Two neighboring arginines on a helix, flanked by a proline-rich loop and a patch of mixed polar and greasy side chains, pose an awkward chemical problem. A binder has to accommodate charge and cover nonpolar surface within the same small area. Here that site belonged to an AMP-binding protein from Alcanivoracaceae, and the binder was an antibody Fv.

The target sequence: MILHSRRWIDHYVGEGRWGQRTLLDQFAHNRDAHPDREAVVDPPDRPDLVGTPARSLSYEAFGRAVDATAAELIRRGLAKDDIVVAQLPNIWELAMLYLAVARAGGVLTALPLQWRATDVGYVAELTGARLYIAADHAKGFDYIAMGRTLGFEQCLSLAELTAIAEGPVGPLPPVTVDANDIFTLCWTSGTESSLRACS

The starting Fv: VH: EVQLEQSGAELMKPGASVKISCKATGYTYKNLLIEWIKQRPGHSLEWIGEILIEDDYPYYNEKVKGKVTFTADASSNTAYMQLSSLTSEDSAVYYCARTTFAGVYWGQGTTLTVSS VL: DIELTQSPATLSVTPGDSVSLSCRASQSVLSLIHWYQQKSHESPRLLIKYNTQRVSGIPSRFSGSGSGTDFTLSINSVETEDFGVYFCQQALRMEYTFGGGTKLDIK

Here is the predicted structure of the unmutated complex.
């Protein structure tokens, strides 16, 4: 089965299939069984979204990108349960971040691309997140310039994220996932103008 | 605040081995990663590699493979660097360091002198 | 390895002058560069992380700029406490590398 990046995210993250099995364990099983199969495929309009060509990655290549990114996050001091805010289109790097942040022991919260300083600033304040990952530009908007106004300790561009993911794999601890661990946050809009985390 | 405390200066003969320590205090996180950096007199800084203390998991700069061995003691949050077959080129100050989102924290350095 | 070339090797200035220190990478490091100050017999001190982000406690007279392969550390109105050696480091990937340094001497 070939999964596009959006359908990859919906399949593994958004449908609750992983309630009794961790996202990391299921991906590791698929990587071991089918290292050469396509694990993730970019949307064909990626060039219009972020200006780079659409890609597909095998389970082995995607897994290596996950490991390299997770190791770099740990190297930079990402601690257990630290929250990472991401604002990216549904491209392979976003799918990779769901695994890489979880692999590093953190919690990813991916925000809608239409959200701007008020909403992203609210999430930054609410979560205390130290890292913001976003495209430099997507659909004509500079997310990194916005993010630098919002008090994150570090803002990481898509180009920088991709370069890290394609780099060497540093030291990485054994995979451990507690049944009580939160591996992602999602947001809902309420009629009372409140935003709530969901687990 | 993370503090890195290194062992004291060493005076060694050529051909010997030496072990330098770096203890992290004020640190409460798992997955403590310590970097090692060499600085010879009058030279720039050279990244030697890094070790993940809890898992005793090292990564070495290719240029130092065979010269340097990293180990760790997770119970004391202490990283170790052993240098073997010492030569005068190993005479340097050796630093340990820890990178975080806030910055990079350095140990005070350990001076190694190799003389006959 | 990504080589970093710093220039000038030495720079002599009068307190109050503004200066720029150059760091050039052999290939793009995007914006993943750090700037350090090292005084005699001391550990390096991080001034600027990731090209433009001043570390807490670093005076506003220090700023970083550039991208890709060409980076600059600027010091506006140099003070006597600013003399020492300045290093750049690429933070893109292992094996992390440092520049050769620029020595800032106060006249």

All structures and effects on binding came from a computational model, with nothing measured. Binder residues carry H: for the heavy chain or L: for the light chain, target residues have no prefix, and numbering is sequential along each chain. Each variant was made from the best design so far, called the reference.

## Variant 1: H:Y57

Following the mutation of Y to S at position H:57, the complex was predicted to be more stable. This CDR-H2 tyrosine had rested against P171 and L172 in the target's proline-rich loop, whereas serine only grazed them. Reduced contact does not explain the gain, but the variant became the reference.

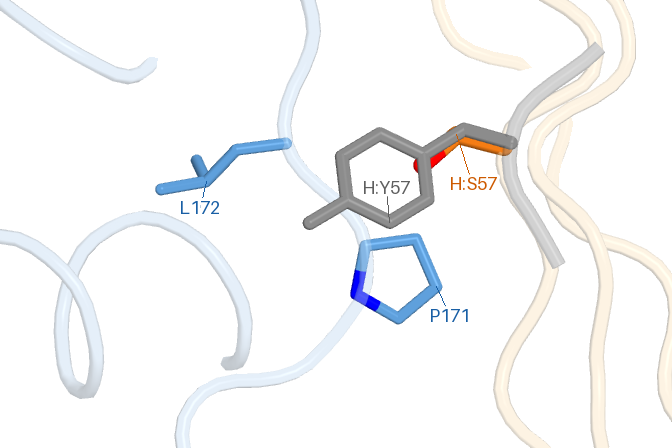
Y to S at H:57 beside P171 and L172, with the old side chain gray, the new one orange and target residues blue. Only one of the repeated predictions is pictured each time, with dashes for its possible hydrogen bonds; some don't hold up in repeat predictions, and the text doesn't count them.

## Variant 2: H:T100

For this binder, T to Q at position H:100 severely hindered predicted binding. The CDR-H3 threonine had brushed R76, and glutamine made similarly faint contact with R76 and G77. These contacts leave the loss unexplained, though the branched threonine may have helped shape its own loop.

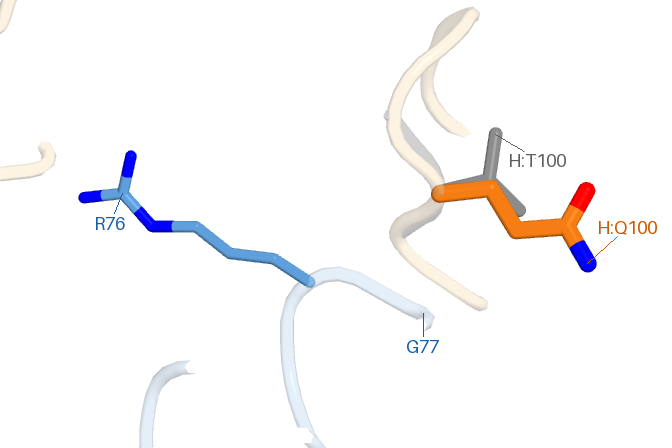
T to Q at H:100, near target R76 and G77.

## Variant 3: L:Y96

Compared with the reference, the binder carrying Y to H at position L:96 showed a large loss of predicted affinity. The CDR-L3 tyrosine had hydrogen-bonded to E72 and R75 while lying against R75. With histidine, the binder could not be placed reliably. The shorter side chain probably could not supply the same reach and packing.

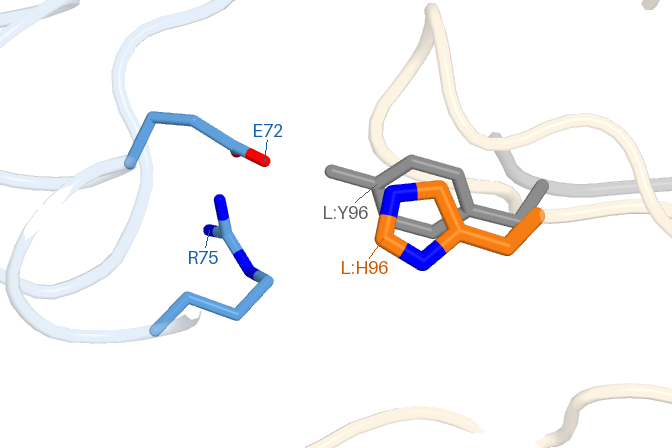
Y to H at L:96, with target E72 and R75.

## Variant 4: H:F101

F to D at position H:101 appeared highly detrimental to modelled binding. From CDR-H3, phenylalanine had covered R76, G77, L78, R130, L131 and Q154, and its backbone had hydrogen-bonded to that of R76. The aspartate variant gave no trustworthy arrangement. A small charged group was presumably a poor match for leucines and the carbon-rich stems of polar side chains.

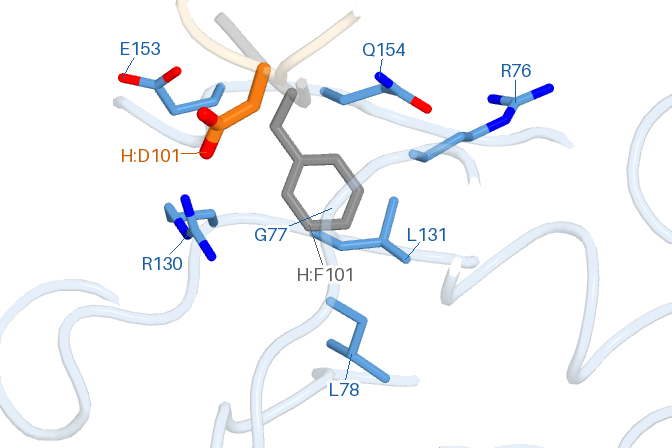
F to D at H:101, overlaid on the earlier pose among target R76, L78, R130, L131 and Q154.

## Variant 5: H:L52

Given L to Y at position H:52, predicted binding dropped sharply. The CDR-H2 leucine had nestled against P171, L172 and P173, and the complex with tyrosine was too uncertain to interpret. This stiff, nonpolar stretch may have had little room for a larger, more polar side chain.

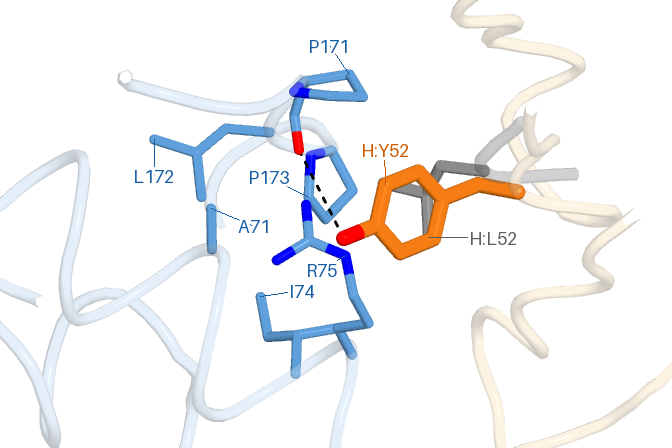
L to Y at H:52, with target I74, R75 and P171 through P173.

## Variant 6: L:A91

A to L at position L:91 was likely an improvement, according to the prediction. In CDR-L3, alanine had lightly touched R76, and leucine touched R75 just as lightly. Elsewhere, the H:F101 backbone gained a hydrogen bond to Q154, while L:Y96 lost its bond to E72, L:L30 left A159 and L:M94 left G170.

The contacts offer no clear cause, though leucine may have filled space within the binder. The mutation was carried forward.

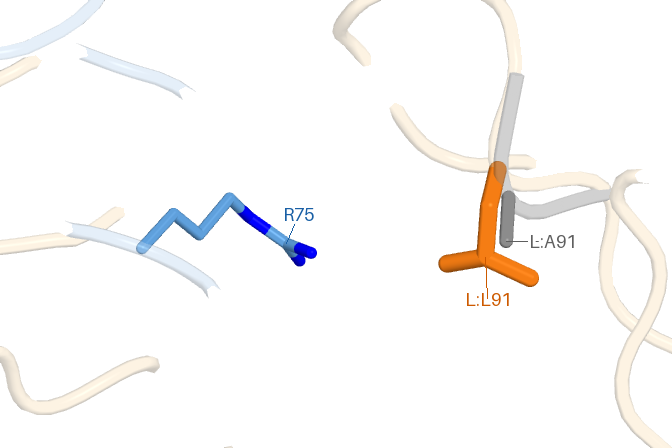
A to L at L:91, beside target R75.

## Variant 7: H:F101

After F to L at position H:101, the modelled complex was about equally stable. Leucine touched fewer residues but kept the packing against R130 and Q154 and the backbone hydrogen bonds to R76 and Q154. Set beside the aspartate result, this suggested that nonpolar character mattered more than an aromatic ring. The reference kept phenylalanine.

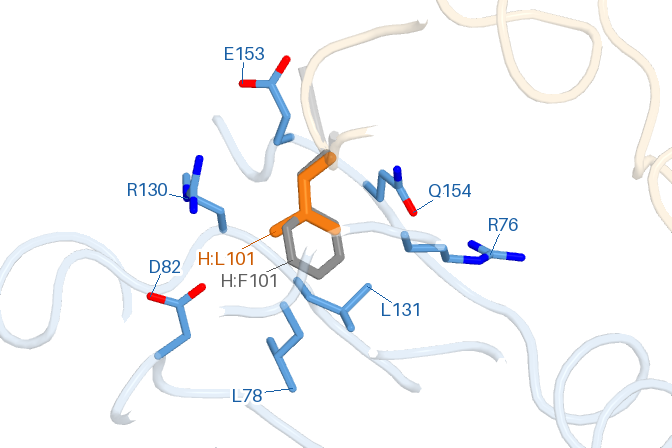
F to L at H:101, among target R76, L78, R130, L131 and Q154.

## Variant 8: H:L52 and L:R93

Together, L to R at position H:52 and R to Y at position L:93 greatly hindered computed binding. Arginine only skimmed I74 and P173, giving up leucine's fit along the proline-rich loop. In CDR-L3, tyrosine lost the old hydrogen bond to the A163 backbone and found no lasting partner.

The binder shifted, picking up contacts with L73, G77 and R130 as H:E50 and H:D55 lost their packing on the prolines. Poorer coverage of that loop was a plausible cause, but neither mutation was tested alone.

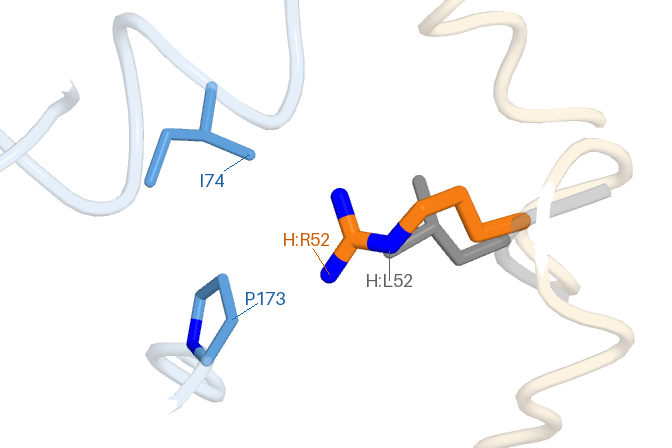
L to R at H:52 near target I74 and P173, with the old binder overlaid on the new pose.

## Variant 9: H:L33

Relative to the reference, L to R at position H:33 brought a steep loss of predicted affinity. The CDR-H1 leucine had lain against R75 and P171. Arginine still touched R75 and hydrogen-bonded to its backbone, but left P171 and put two positive charges close together. Binder contacts with P173, E153 and A163 also disappeared. Repulsion and lost contacts probably outweighed the new bond.

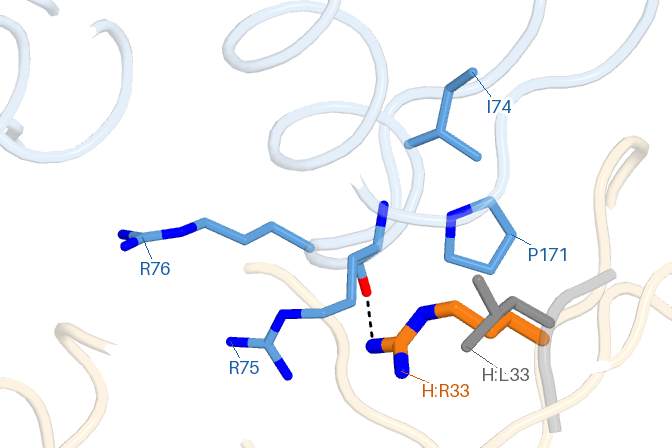
L to R at H:33, with target I74, R75, R76 and P171.

## Variant 10: L:R93

R to S at position L:93 appeared inconsequential for predicted binding and was not kept. Serine gave up the hydrogen bond to the A163 backbone and just reached P168. The binder resettled, trading several contacts: H:R98 bonded to the R75 backbone, for example, while H:L52 left L172. The arginine thus seemed dispensable, which cast suspicion on H:52 in variant 8, although tyrosine need not behave like serine.

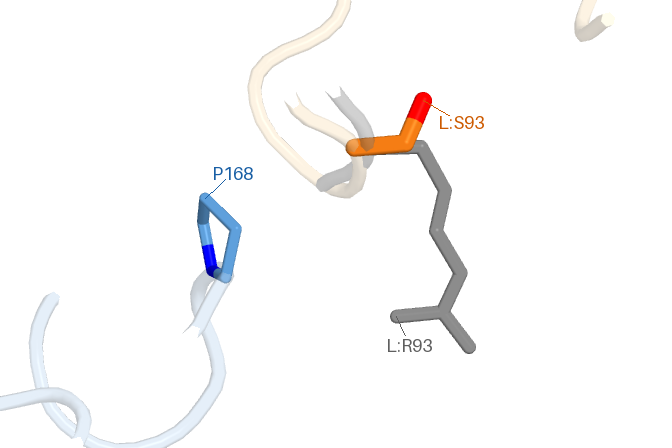
R to S at L:93 near target P168, with the old binder overlaid on the new pose.

## Variant 11: L:M94

With M to L at position L:94, computed binding fell. Both side chains met P168 from CDR-L3, so the visible differences lay elsewhere. L:Y96 regained its hydrogen bond to E72, but those from H:F101 to Q154 and from L:Y50 to R76 were lost. Branched leucine may have seated the binder differently from flexible methionine.

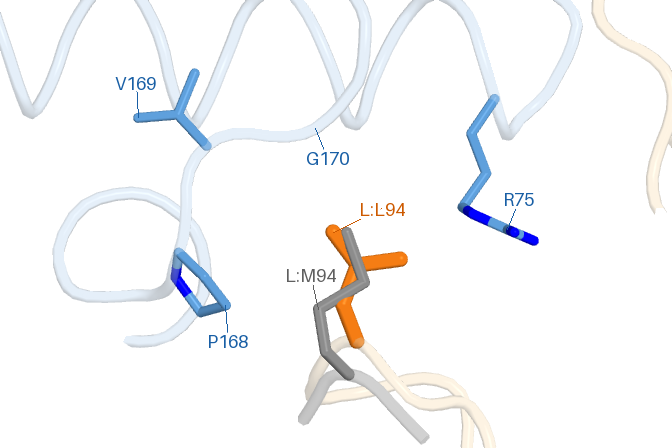
M to L at L:94, with target R75, P168, V169 and G170.

## Variant 12: L:Y96

Y to E at position L:96 was predicted to be a major setback. Tyrosine had leaned on R75 in the reference, and although glutamate might seem a natural partner for arginine, no dependable binding geometry emerged. As with histidine, the loss of tyrosine's broad ring and long reach was a likely explanation.

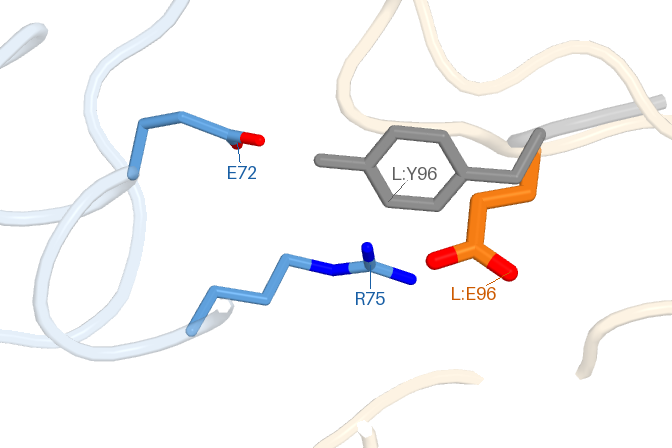
Y to E at L:96, overlaid on the earlier pose beside target E72 and R75.

## Variant 13: H:D55 and L:L32

Following D to N at position H:55 and L to Q at position L:32, the complex was computed to be more stable. In CDR-H2, aspartate had rested on P173 and P174, whereas asparagine kept P174 and hydrogen-bonded to the L172 backbone. In CDR-L1, glutamine preserved leucine's contact with E160 and added hydrogen bonds to R76 and E160.

Nearby, the L:S31 backbone bonded to E160 and L:L30 returned to A159, although H:E50 lost its salt bridge to R75 and H:F101 its bond to Q154. Amides both donate and accept hydrogen bonds, which may have suited these spots. Neither mutation could be credited separately, and both entered the reference.

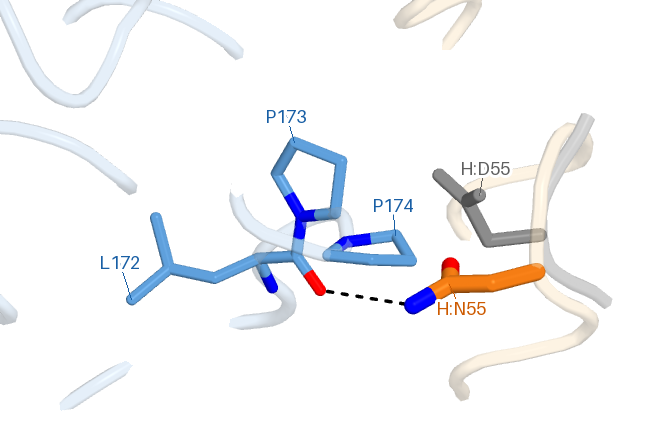
D to N at H:55, beside target L172, P173 and P174.

## Variant 14: H:E35

For this binder, E to H at position H:35 was binding-neutral in the prediction. The CDR-H1 salt bridge to R75 became a simple packing contact, while H:E50 recovered its own bridge to R75, perhaps compensating. The light chain gained contacts with E160 and E166, and hydrogen bonds from H:F101 to R76 and L:Y96 to R75 disappeared. Glutamate stayed in the reference.

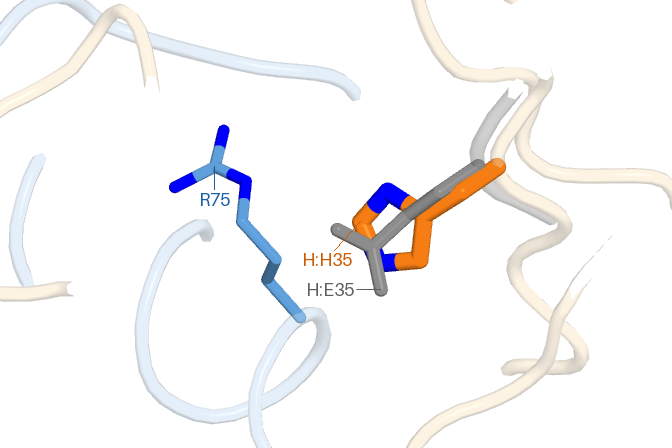
E to H at H:35, next to target R75.

## Variant 15: L:Y50

Against the reference, the binder with Y to F at position L:50 showed essentially no change in expected affinity. The CDR-L2 ring still lay against Q154 but no longer hydrogen-bonded to it, suggesting that the hydroxyl contributed little. Tyrosine was retained.

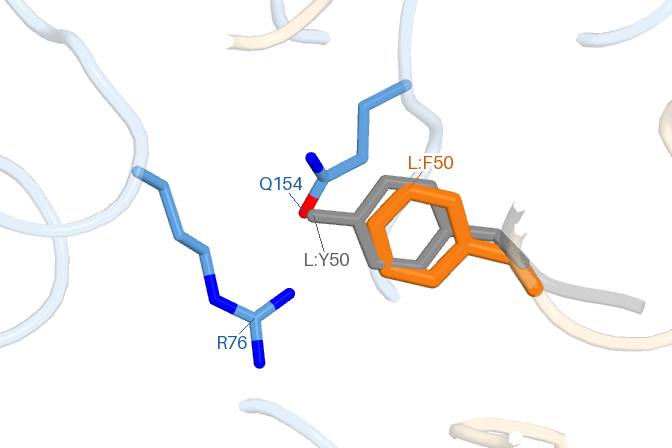
Y to F at L:50, with target R76 and Q154.

## Variant 16: L:Q53

Q to F at position L:53 seemed to make little difference to modelled binding. The CDR-L2 glutamine had scarcely reached F152, E153 and Q154. Phenylalanine spread over R148, E153, Q154 and C155, and L:T52 gained a hydrogen bond to R148. Removing water from this largely polar patch may have cost as much as the packing earned, and the mutation was left behind.

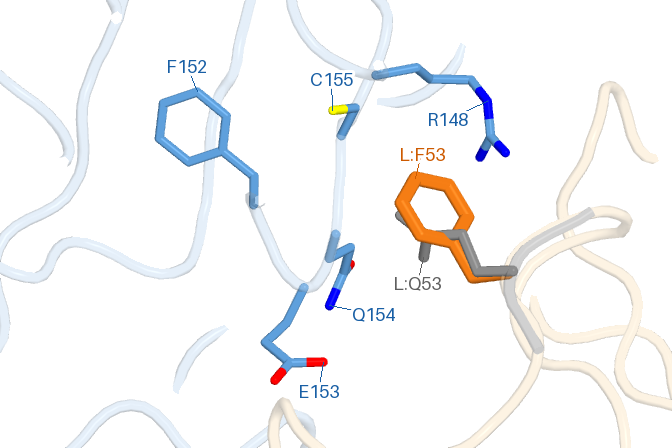
Q to F at L:53, with target R148 and F152 through C155.

## What the target wanted

The best design was variant 13, predicted to bind far better than the starting Fv. It carried Y to S at H:57, D to N at H:55, A to L at L:91 and L to Q at L:32.

Its sequence: VH: EVQLEQSGAELMKPGASVKISCKATGYTYKNLLIEWIKQRPGHSLEWIGEILIENDSPYYNEKVKGKVTFTADASSNTAYMQLSSLTSEDSAVYYCARTTFAGVYWGQGTTLTVSS VL: DIELTQSPATLSVTPGDSVSLSCRASQSVLSQIHWYQQKSHESPRLLIKYNTQRVSGIPSRFSGSGSGTDFTLSINSVETEDFGVYFCQQLLRMEYTFGGGTKLDIK

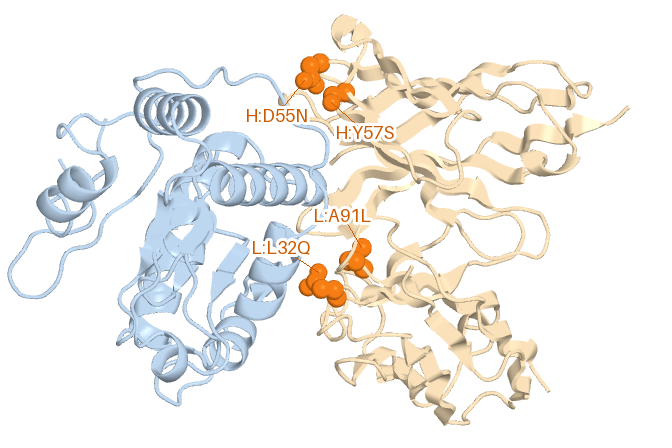
The final complex, with the target pale blue, the binder pale orange and the side chains that differ from the start as orange spheres.

The predictions favored a nonpolar side chain at H:101, either F or L, against the patch around R130 and Q154. They also favored leucines at H:33 and H:52 against R75 and the proline-rich loop, tyrosine at L:96 beside R75, threonine over glutamine at H:100 and methionine over leucine at L:94. An acidic partner for R75 recurred, though either H:35 or H:50 seemed able to provide it.

Around that core, the preferred choices were serine at H:57, leucine at L:91 and the pair of hydrogen-bonding amides at H:55 and L:32. Positions L:50, L:53 and L:93 tolerated the single mutations tried. The predictions argued against a positive charge beside R75, an acid at H:101, replacing L:Y96 with a shorter polar residue, and larger, more polar side chains at H:52.